Client: The target is a carboxypeptidase regulatory-like domain-containing protein from Planctomycetaceae, possibly just one domain of it. The starting design is a 64-residue minibinder.

Target: MSNRYIICSCLLLLTGCGQASDGMALTPVSGTINYQGEPIQEGVIRLIPQTGNSAPARTAQINAGNYQFTDRSAVKPGTYQVKISAYQGETGLPGDQPGGSSSSRKQYLPEQFNTKSTIEPITIPPDSDPIQHDFHLQ

Starting design: GLPEDEYGMFRTLYNGVRDPRLRREFRRLLRMMLRVDASDERAARRFYAAMDRFMDKVDKAAAA

The two are predicted to dock like this:
Amino acid sequence: MSNRYIICSCLLLLTGCGQASDGMALTPVSGTINYQGEPIQEGVIRLIPQTGNSAPARTAQINAGNYQFTDRSAVKPGTYQVKISAYQGETGLPGDQPGGSSSSRKQYLPEQFNTKSTIEPITIPPDSDPIQHDFHLQ
Amino acid sequence: GLPEDEYGMFRTLYNGVRDPRLRREFRRLLRMMLRVDASDERAARRFYAAMDRFMDKVDKAAAA
């Protein structure tokens, strides 16, 4: 049997009416954070949308100087204020804590990096490839 | 369940906060987050705004 009748099956071209499948696609953002040259071992980074940016804020852990916003925490396009908090200190000594509760750690970054942040805002373009952005806090 | 990076963030915050009142507020925020559908941008906006205000309290207490 000849296969000549199969050739016609290629005609169906899909008319994509908006291949912009959410031009608002989320962008992964990652990088490193140091303070006065030392990696922040444990902390939190926040991306807070600036005026005119309707995207939700994002919050991520800083671990061993690294942070990442990935998967459902990836970032929508727009400009964000950055707030960074860092923690250090020992857990309580054995016997100091009922039930083994850990003691608090001290937040040691100056307020200019968090409550009164002057960190340069970060801008996420639409339809961006993943972004690596390092923060060098002085 | 939450993605692992979100669990890590909450673990870090819980261990970094000593004040029992702030720890209760943190647990309330965690319950709020667990009810937020990732596709519900209005609920997410409210949650992260509350988280931002909470973190400011934590940072202020640490600076005092």
């Amino acid at each position: 049997m000849s296969n000549r009748y199969i050739i016609c099956s290629c005609l169906l071209l899909l008319t994509g009416c908006g291949q912009a499948s959410d031009g608002m696609a989320l962008t992964p953002v990652s990088g490193t954070i140091n303070y006065q040259g030392e990696p922040i071992q444990e902390g939190v980074i926040r991306l807070i949308p600036q005026t005119g940016n309707s995207a939700p804020a994002r919050t991520a852990q800083i671990n061993a100087g690294n942070y990442q916003f990935t998967d459902r925490s990836a970032v929508k396009p727009g400009t964000y204020q950055v707030k960074i908090s860092a923690y250090q200190g020992e857990t309580g000594l054995p016997g100091d804590q009922p039930g083994g509760s850990s003691s608090s750690r001290k937040q040691y970054l100056p307020e200019q990096f968090n409550t009164k942040s002057t960190i340069e805002p970060i801008t996420i373009p639409p339809d961006s490839d993943p972004i690596q952005h390092d923060f060098h806090l002085q | 369940g939450l993605p692992e990076d979100e669990y890590g963030m909450f673990r870090t915050l819980y261990n970094g906060v000593r004040d029992p009142r702030l720890r209760r507020e943190f647990r309330r925020l965690l319950r709020m987050m667990l009810r937020v559908d990732a596709s519900d941008e209005r609920a997410a906006r409210r949650f992260y705004a509350a988280m931002d205000r909470f973190m400011d309290k934590v940072d202020k207490a640490a600076a005092a």

How does it sit?

Consultant: All structures and binding outcomes here are computed predictions, with no experimental measurement behind them. The binder lays its first and third helices against the target's strands and neighbouring loops. On helix 1, Met9, Thr12 and Leu13 cover a patch that includes target Val44 and Gln61. On helix 3, Asp52, Asp56 and Asp59 face target Arg46, with target Lys83 nearby. This design is our initial baseline.

Client: What happens with aspartate in place of the binder's Leu2 and serine in place of Glu41?

Consultant: Leu2, in the opening loop, only grazes target Arg72, while Glu41 on helix 3 forms a salt bridge with target Lys76. Predicted binding is essentially unchanged, so the baseline stays. Asp2 still grazes that arginine, Ser41 has no lasting contact, and the pose shifts, bringing binder Asn15 against target Arg105. The bridge may be dispensable.

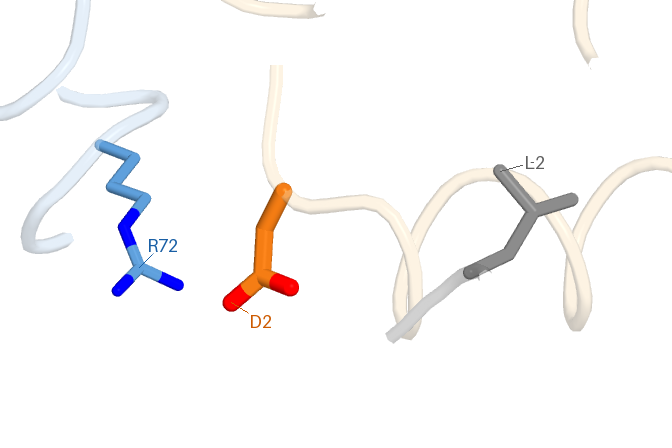
Aspartate in place of Leu2 near target Arg72, with the old binder overlaid on the new pose, the old side chain gray, the new one orange and the target blue. Dashes in these pictures mark polar contacts in a single prediction; the discussion ignores those that don't recur across predictions.

Client: And leucine in place of Arg18?

Consultant: That binder loop residue rests against target Ser104. The mutant comes out about level and is not kept. Leu18 finds no regular partner, while binder Ala38 now meets target Arg72. The arginine's contact seems to add little here.

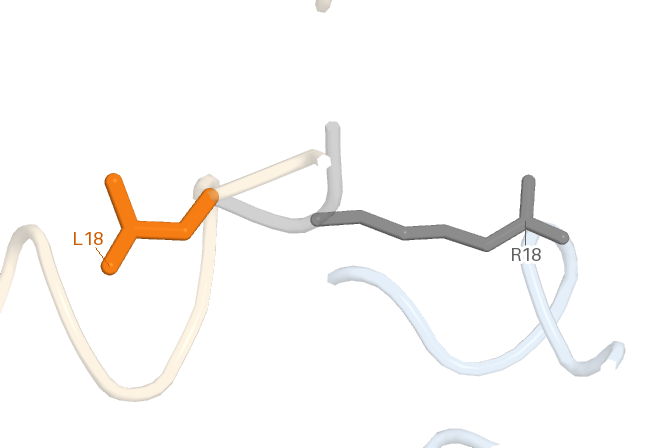
Leucine in place of Arg18, with the old binder overlaid on the new pose and no target residue close enough to draw.

Client: What about leucine in place of Ala44 and serine in place of Lys60, both on the binder's helix 3?

Consultant: They lightly brush target Pro56 and Thr115, respectively. The calculation shows no real preference, and the baseline stands. Leu44 makes no consistent contact, and Ser60 remains marginal. Binder Ala38 gains target Arg72 as binder Asp59 loses target Gln107. Both replacements probably lie too far out to matter much.

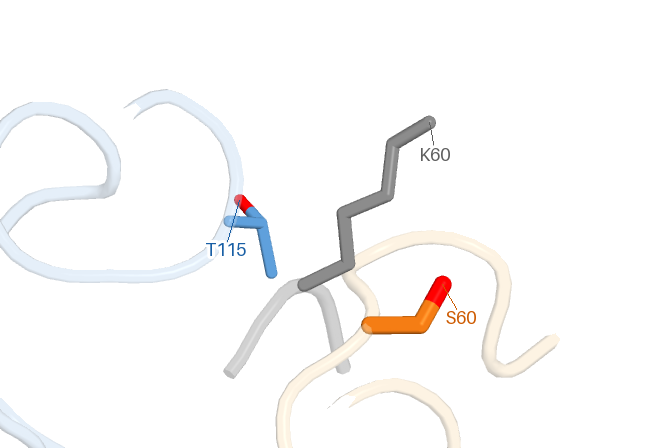
Serine in place of Lys60, beside target Thr115.

Client: Suppose the binder has phenylalanine in place of Ala38 and histidine in place of Asp59.

Consultant: Ala38, in a loop, just reaches target Arg72. Asp59 makes a salt bridge with target Arg46, hydrogen-bonds to Ser85 and lies against Gln107 and Asn114. Predicted binding is reduced, and the pair is dropped. No reliable pose emerges. Losing the charge beside the target's Arg46 is a plausible cause, though the phenylalanine could contribute.

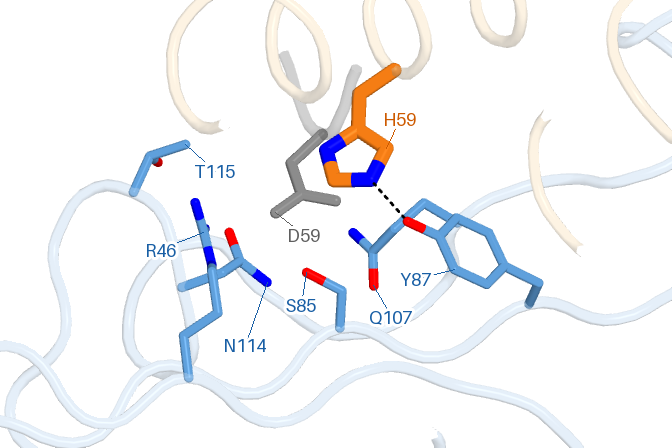
Histidine in place of Asp59, among target Arg46, Ser85, Tyr87, Gln107, Asn114 and Thr115.

Client: How about tyrosine in place of both Glu41 and Met55?

Consultant: Binder Glu41 pairs with target Lys76, and Met55, on the same helix, sits against target Val44 and Arg46. This mutant comes out behind in the prediction and is set aside. Its placement is uncertain. A rigid ring may not fit where flexible methionine does, but the two replacements cannot be separated.

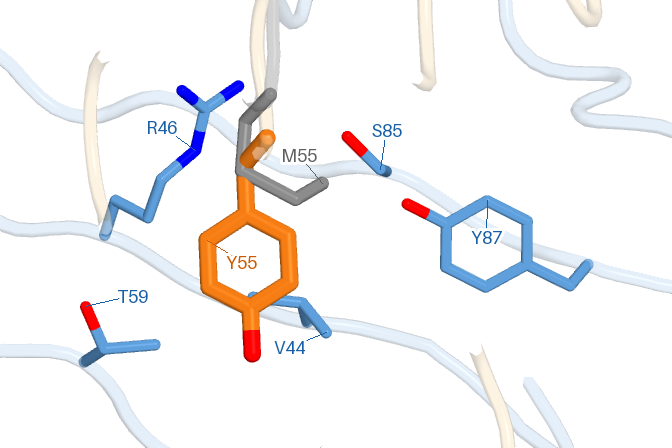
Tyrosine in place of Met55, near target Val44, Arg46, Thr59, Ser85 and Tyr87.

Client: What does glutamine in place of Asp52 do alone?

Consultant: The binder's Asp52 forms salt bridges with target Arg46 and Lys83, has a hydrogen bond to Arg46 involving the backbone, and touches Ile48. The replacement is disfavored by the calculation, so aspartate stays. The model cannot settle on a pose. Glutamine is longer and neutral, which suggests that this positive patch needs a short, charged partner.

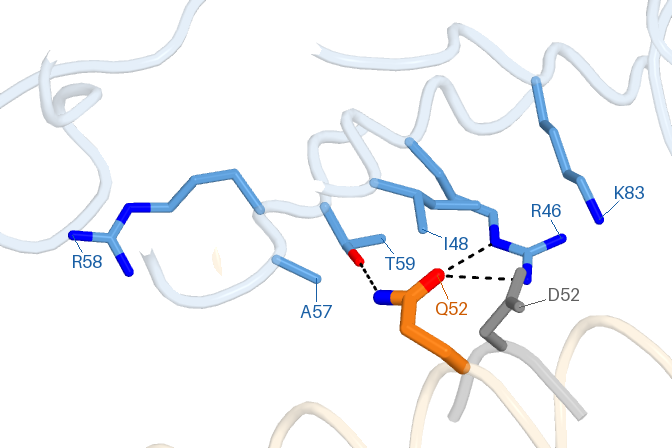
Glutamine in place of Asp52, with target Arg46, Ile48, Lys83 and neighbouring residues.

Client: And alanine in place of Gly16, with leucine in place of Glu41?

Consultant: Gly16, on the binder's helix 1, skims target Arg105, and Glu41 has its bridge to target Lys76. The prediction hardly moves, and neither is adopted. Ala16 now touches target Tyr87, and Leu41 meets target Pro56. These nonpolar contacts may offset the bridge, or it may simply be worth little.

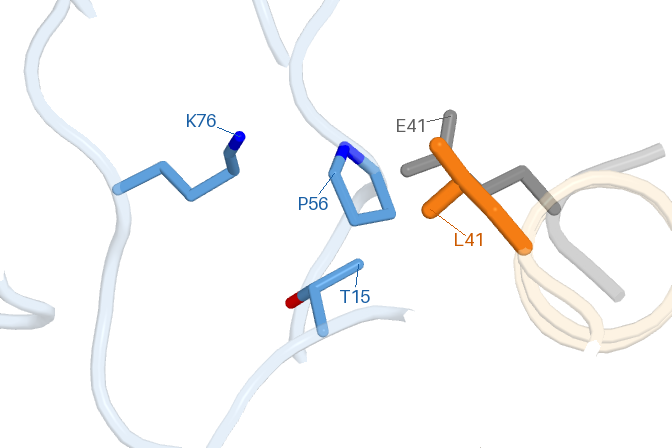
Leucine in place of Glu41, near target Thr15, Pro56 and Lys76.

Client: What of serine in place of the binder's Thr12 and valine in place of its Ala44?

Consultant: Thr12 leans on target Glu42 and hydrogen-bonds to Gln61, while Ala44 is at the fringe of target Pro56. The modelled interface improves, and this becomes the baseline. Ser12 only grazes target Arg105, and binder Val44 remains peripheral, but the pose shifts. Binder Phe10 reaches target Thr59, binder Arg18 bonds to the backbone of target Leu93, and binder Ala62 makes a backbone hydrogen bond with target Gln107. Some contacts go, including binder Glu6's salt bridge to target Arg72. The gain probably comes from this reseating, and neither replacement can take sole credit.

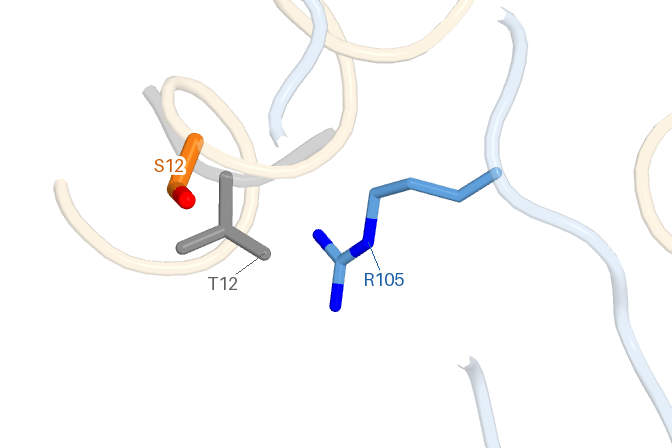
Serine in place of Thr12 near target Arg105, with the old binder overlaid on the new pose.

Client: On that baseline, what about histidine in place of Asp59 by itself?

Consultant: Here the binder's aspartate bridges to target Arg46, hydrogen-bonds to Ser85 and Tyr87, and touches Gln107. The replacement is expected to reduce affinity and is not retained. His59 preserves both hydrogen bonds and the Gln107 contact but loses the salt bridge. Binder Ala62 and Ala64 also lose their backbone bonds to target Gln107, as does binder Arg18 its bond to target Leu93. Hydrogen bonding alone apparently cannot stand in for a compact negative group.

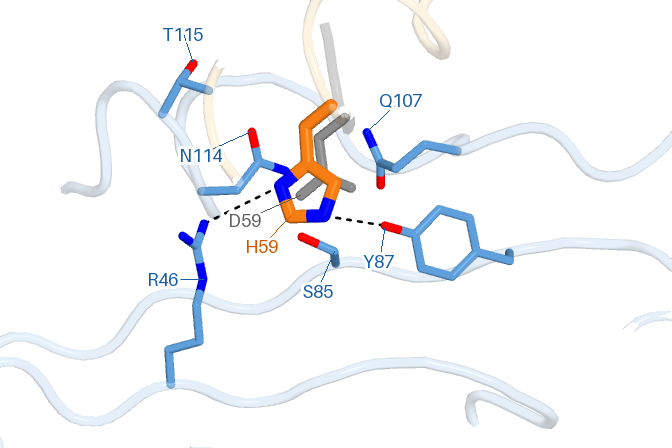
Histidine in place of Asp59, beside target Arg46, Ser85, Tyr87, Gln107, Asn114 and Thr115.

Client: Take glutamine in place of Asp56 and histidine in place of Ala64.

Consultant: Binder Asp56 pairs with target Arg46 and Lys83 and touches Thr115. Ala64, at the binder's tip, bonds backbone to backbone with target Gln107. The modelled interface deteriorates sharply, leaving the baseline in place. There is no dependable pose to inspect. I suspect the missing negative charge, although the histidine might also disturb the tip.

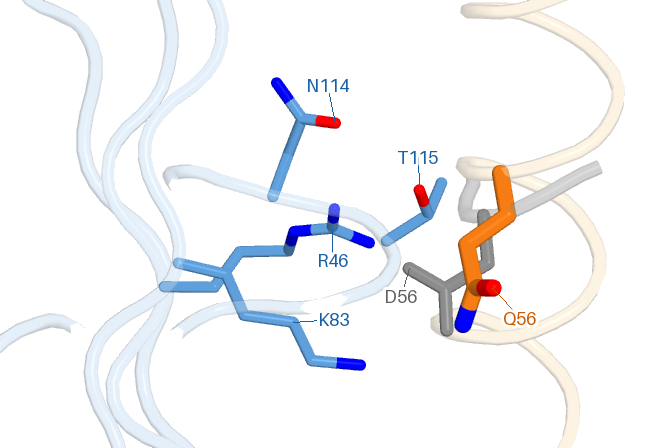
Glutamine in place of Asp56, near target Arg46, Lys83, Asn114 and Thr115.

Client: What about serine in place of Glu6 and tyrosine in place of Arg18?

Consultant: Glu6, on the binder's helix 1, hydrogen-bonds to target Ser73. Arg18 now bonds to target Ser103 and the Leu93 backbone, and rests on Ser104. This mutant falls far behind in the prediction and is discarded. It has no well-defined pose, so the cause is unclear. Leucine at binder position 18 is tolerated in the starting design, so the culprit could be tyrosine's bulk, the shorter side chain at position 6, or greater reliance on Arg18 after the shift.

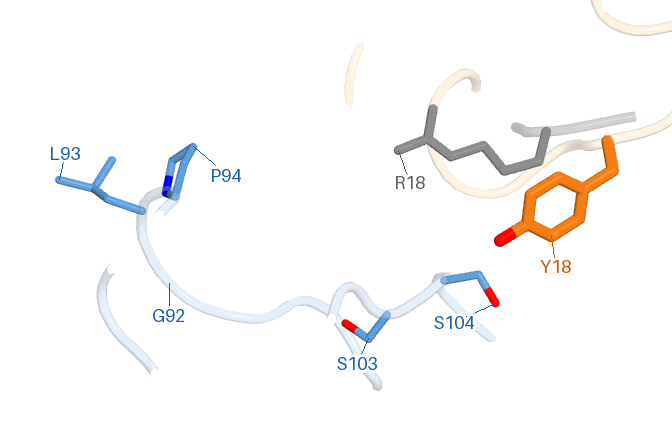
Tyrosine in place of Arg18, by target Gly92, Leu93, Pro94, Ser103 and Ser104.

Client: And asparagine in place of Asp52, with glutamate in place of Asp56?

Consultant: Both binder aspartates form salt bridges with target Arg46 and Lys83. The calculation strongly disfavors the pair, so both aspartates remain. No convincing pose is found. Asparagine keeps the size without the charge, and glutamate keeps the charge with extra length. The site may need both charge and exact reach, though either replacement could be responsible.

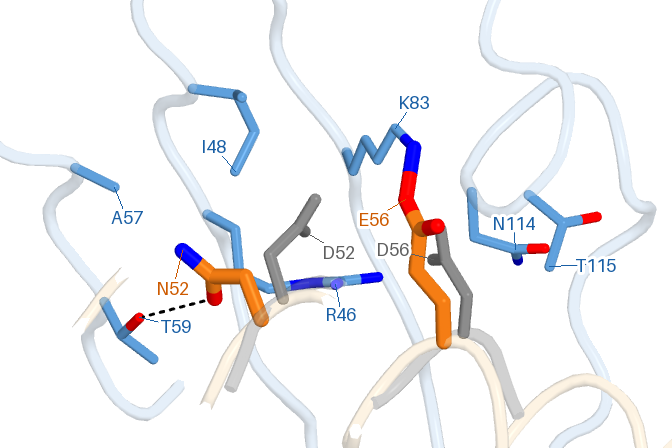
Asparagine in place of Asp52 and glutamate in place of Asp56, around target Arg46, Lys83 and their neighbours.

Client: What happens with proline in place of Glu41 and arginine in place of the binder's Val44?

Consultant: Glu41 bridges to target Lys76 but also lies near the like-charged target Asp22. The valine only brushes target Pro56. Predicted binding stays about the same, as does the baseline. Neither new residue holds a contact. Binder Arg18 and Pro20 pick up target Gly95, while binder Leu13 loses target Tyr87. This end of helix 3 appears permissive, perhaps partly because repulsion offsets the bridge.

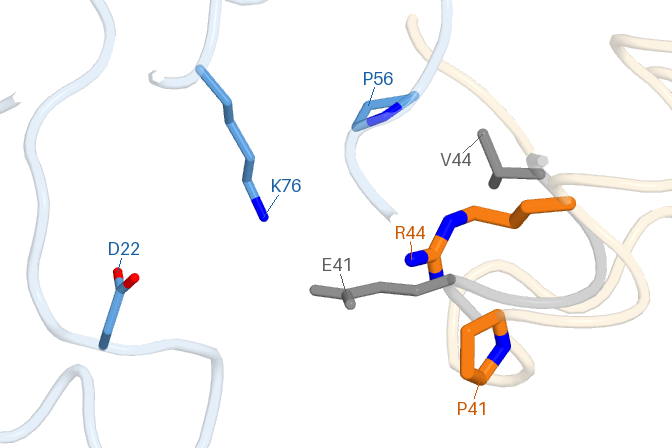
Proline in place of Glu41 and arginine in place of binder Val44, near target Asp22, Pro56 and Lys76.

Client: How about tyrosine in place of Phe10 and isoleucine in place of Ala62?

Consultant: Binder Phe10 lies against target Thr59, and Ala62, late in helix 3, has its backbone bond to target Gln107. The pair is expected to enhance affinity and becomes the baseline. Tyr10 keeps the packing and adds a hydrogen bond to target Thr59. Ile62 keeps the backbone bond and nestles against target Tyr87, Arg105, Lys106 and Gln107. Binder Gly16 gains a backbone bond to target Arg105 and binder Ala64 reaches target Tyr108, though binder Arg18 lets go of target Leu93. Both the hydroxyl and the larger nonpolar surface plausibly help.

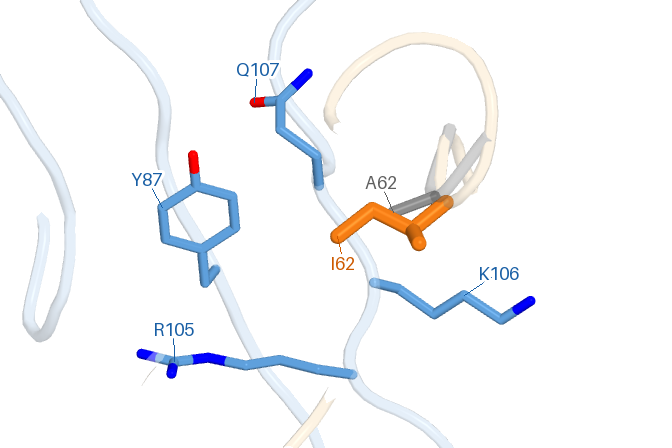
Isoleucine in place of Ala62, with target Tyr87, Arg105, Lys106 and Gln107.

Client: And arginine in place of Lys60?

Consultant: The binder's lysine now rests on target Thr115. The two come out roughly even in the prediction, and lysine stays. Arg60 makes the same contact, as one might expect from another long, positive side chain.

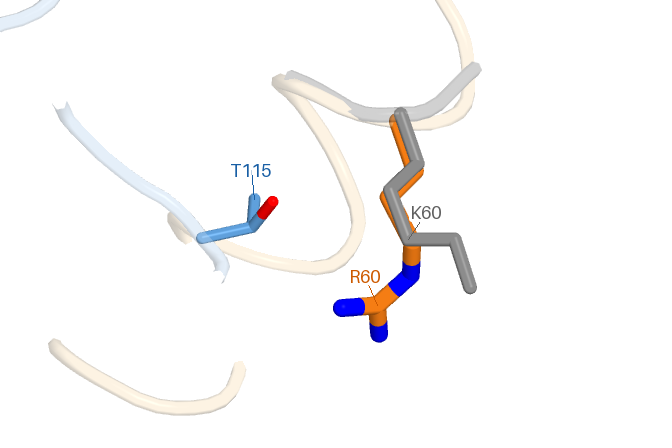
Arginine in place of Lys60, beside target Thr115.

Client: What about glutamate in place of Ala61 and alanine in place of Ile62?

Consultant: Binder Ala61 has no regular target contact, while Ile62 sits among target Tyr87, Arg105, Lys106 and Gln107. Predicted binding is greatly reduced, and the mutant is rejected. Glu61 finds no partner, and Ala62 only skims the loop. Backbone bonds from binder Gly16 to target Arg105 and from binder Ala64 to target Gln107 disappear. Isoleucine probably steadies this corner, although an effect of the glutamate cannot be excluded.

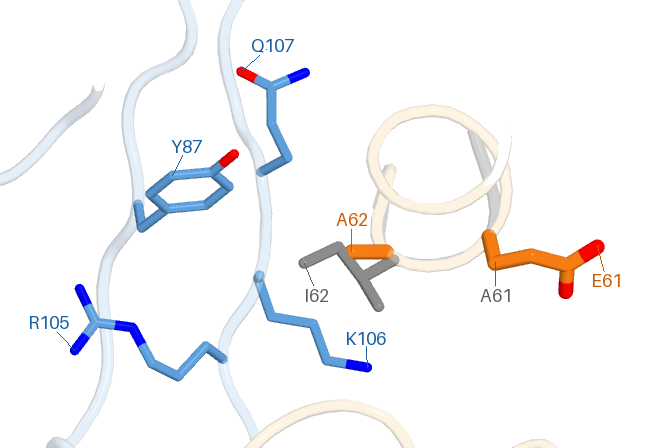
Alanine in place of Ile62 and glutamate in place of Ala61, near target Tyr87, Arg105, Lys106 and Gln107.

Client: What does phenylalanine in place of Arg23 do?

Consultant: Arg23, on the binder's helix 2, makes only glancing contact with target Pro94. The modelled interface deteriorates, so arginine is kept. Phe23 holds no contact, and hydrogen bonds from binder Tyr10 to target Thr59 and from binder Gly16 to target Arg105 are lost. The old contact is too faint to explain this, so the effect may be indirect.

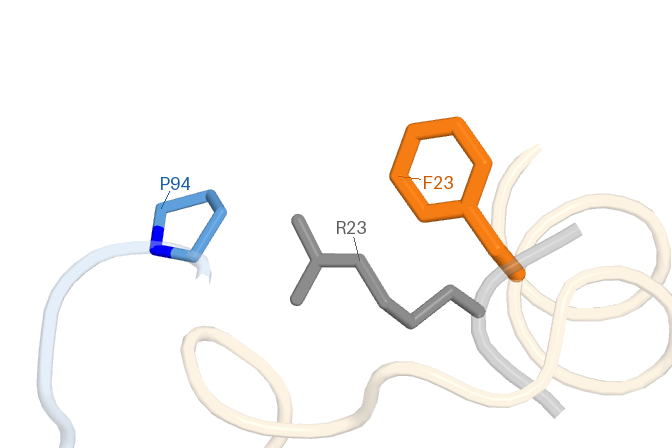
Phenylalanine in place of Arg23, near target Pro94.

Client: And isoleucine in place of Arg45?

Consultant: This residue on the binder's helix 3 hydrogen-bonds to the backbone of target Ser54 and lies against Ser54 and Ala55. The mutant is favored by the calculation and becomes the baseline. Ile45 gives up the hydrogen bond and settles against target Ala55 and Pro56. Those nonpolar residues probably suit a compact hydrophobic partner better than a long, charged one.

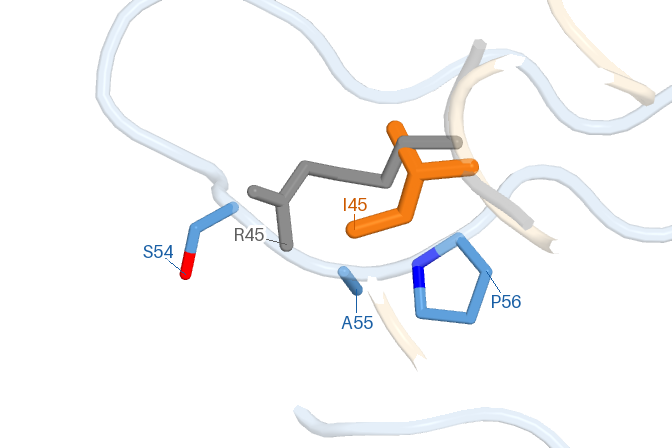
Isoleucine in place of Arg45, with target Ser54, Ala55 and Pro56.

Client: Which design is best overall?

Consultant: That one, which carries Tyr10, Ser12, Val44, Ile45 and Ile62. It comes out far ahead of the start in the prediction, with a confidently modelled interface.

Final design: GLPEDEYGMYRSLYNGVRDPRLRREFRRLLRMMLRVDASDERAVIRFYAAMDRFMDKVDKAIAA

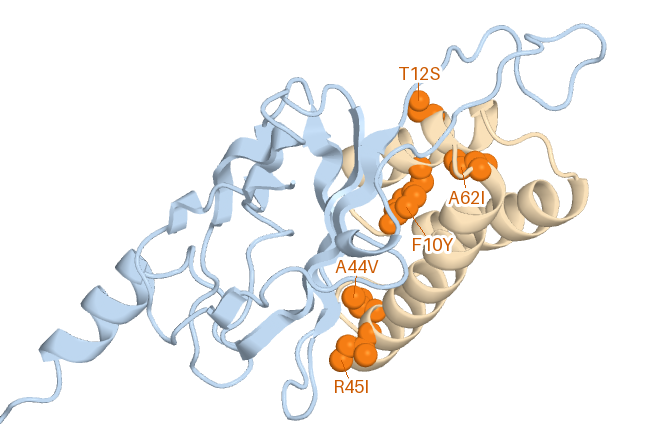
The whole final complex, with the target pale blue, the binder pale orange and side chains that differ from the start as orange spheres.

Client: So what does this target want from a binder?

Consultant: The predictions favor short, negative side chains at binder positions 52, 56 and 59, facing target Arg46 and Lys83. The evidence is cleanest for 52 and 59, where single replacements reduce predicted binding. On either side, they favor branched hydrophobic residues: Ile45 against target Ala55 and Pro56, and Ile62 against target Tyr87 and the loop from Arg105 to Gln107. On helix 1, the favored design has Tyr10 bonding to target Thr59 and a small serine at 12, though each arrives with another replacement. It also retains Arg23, which in the final model pairs with target Asp96.

Binder positions 2, 41, 44 and 60 look fairly tolerant. The calculations argue against neutralizing or lengthening the aspartates, shrinking Ile62, or putting phenylalanine at 23. Aromatic rings at 18, 38 and 55 also deserve caution, though they appear only in paired replacements.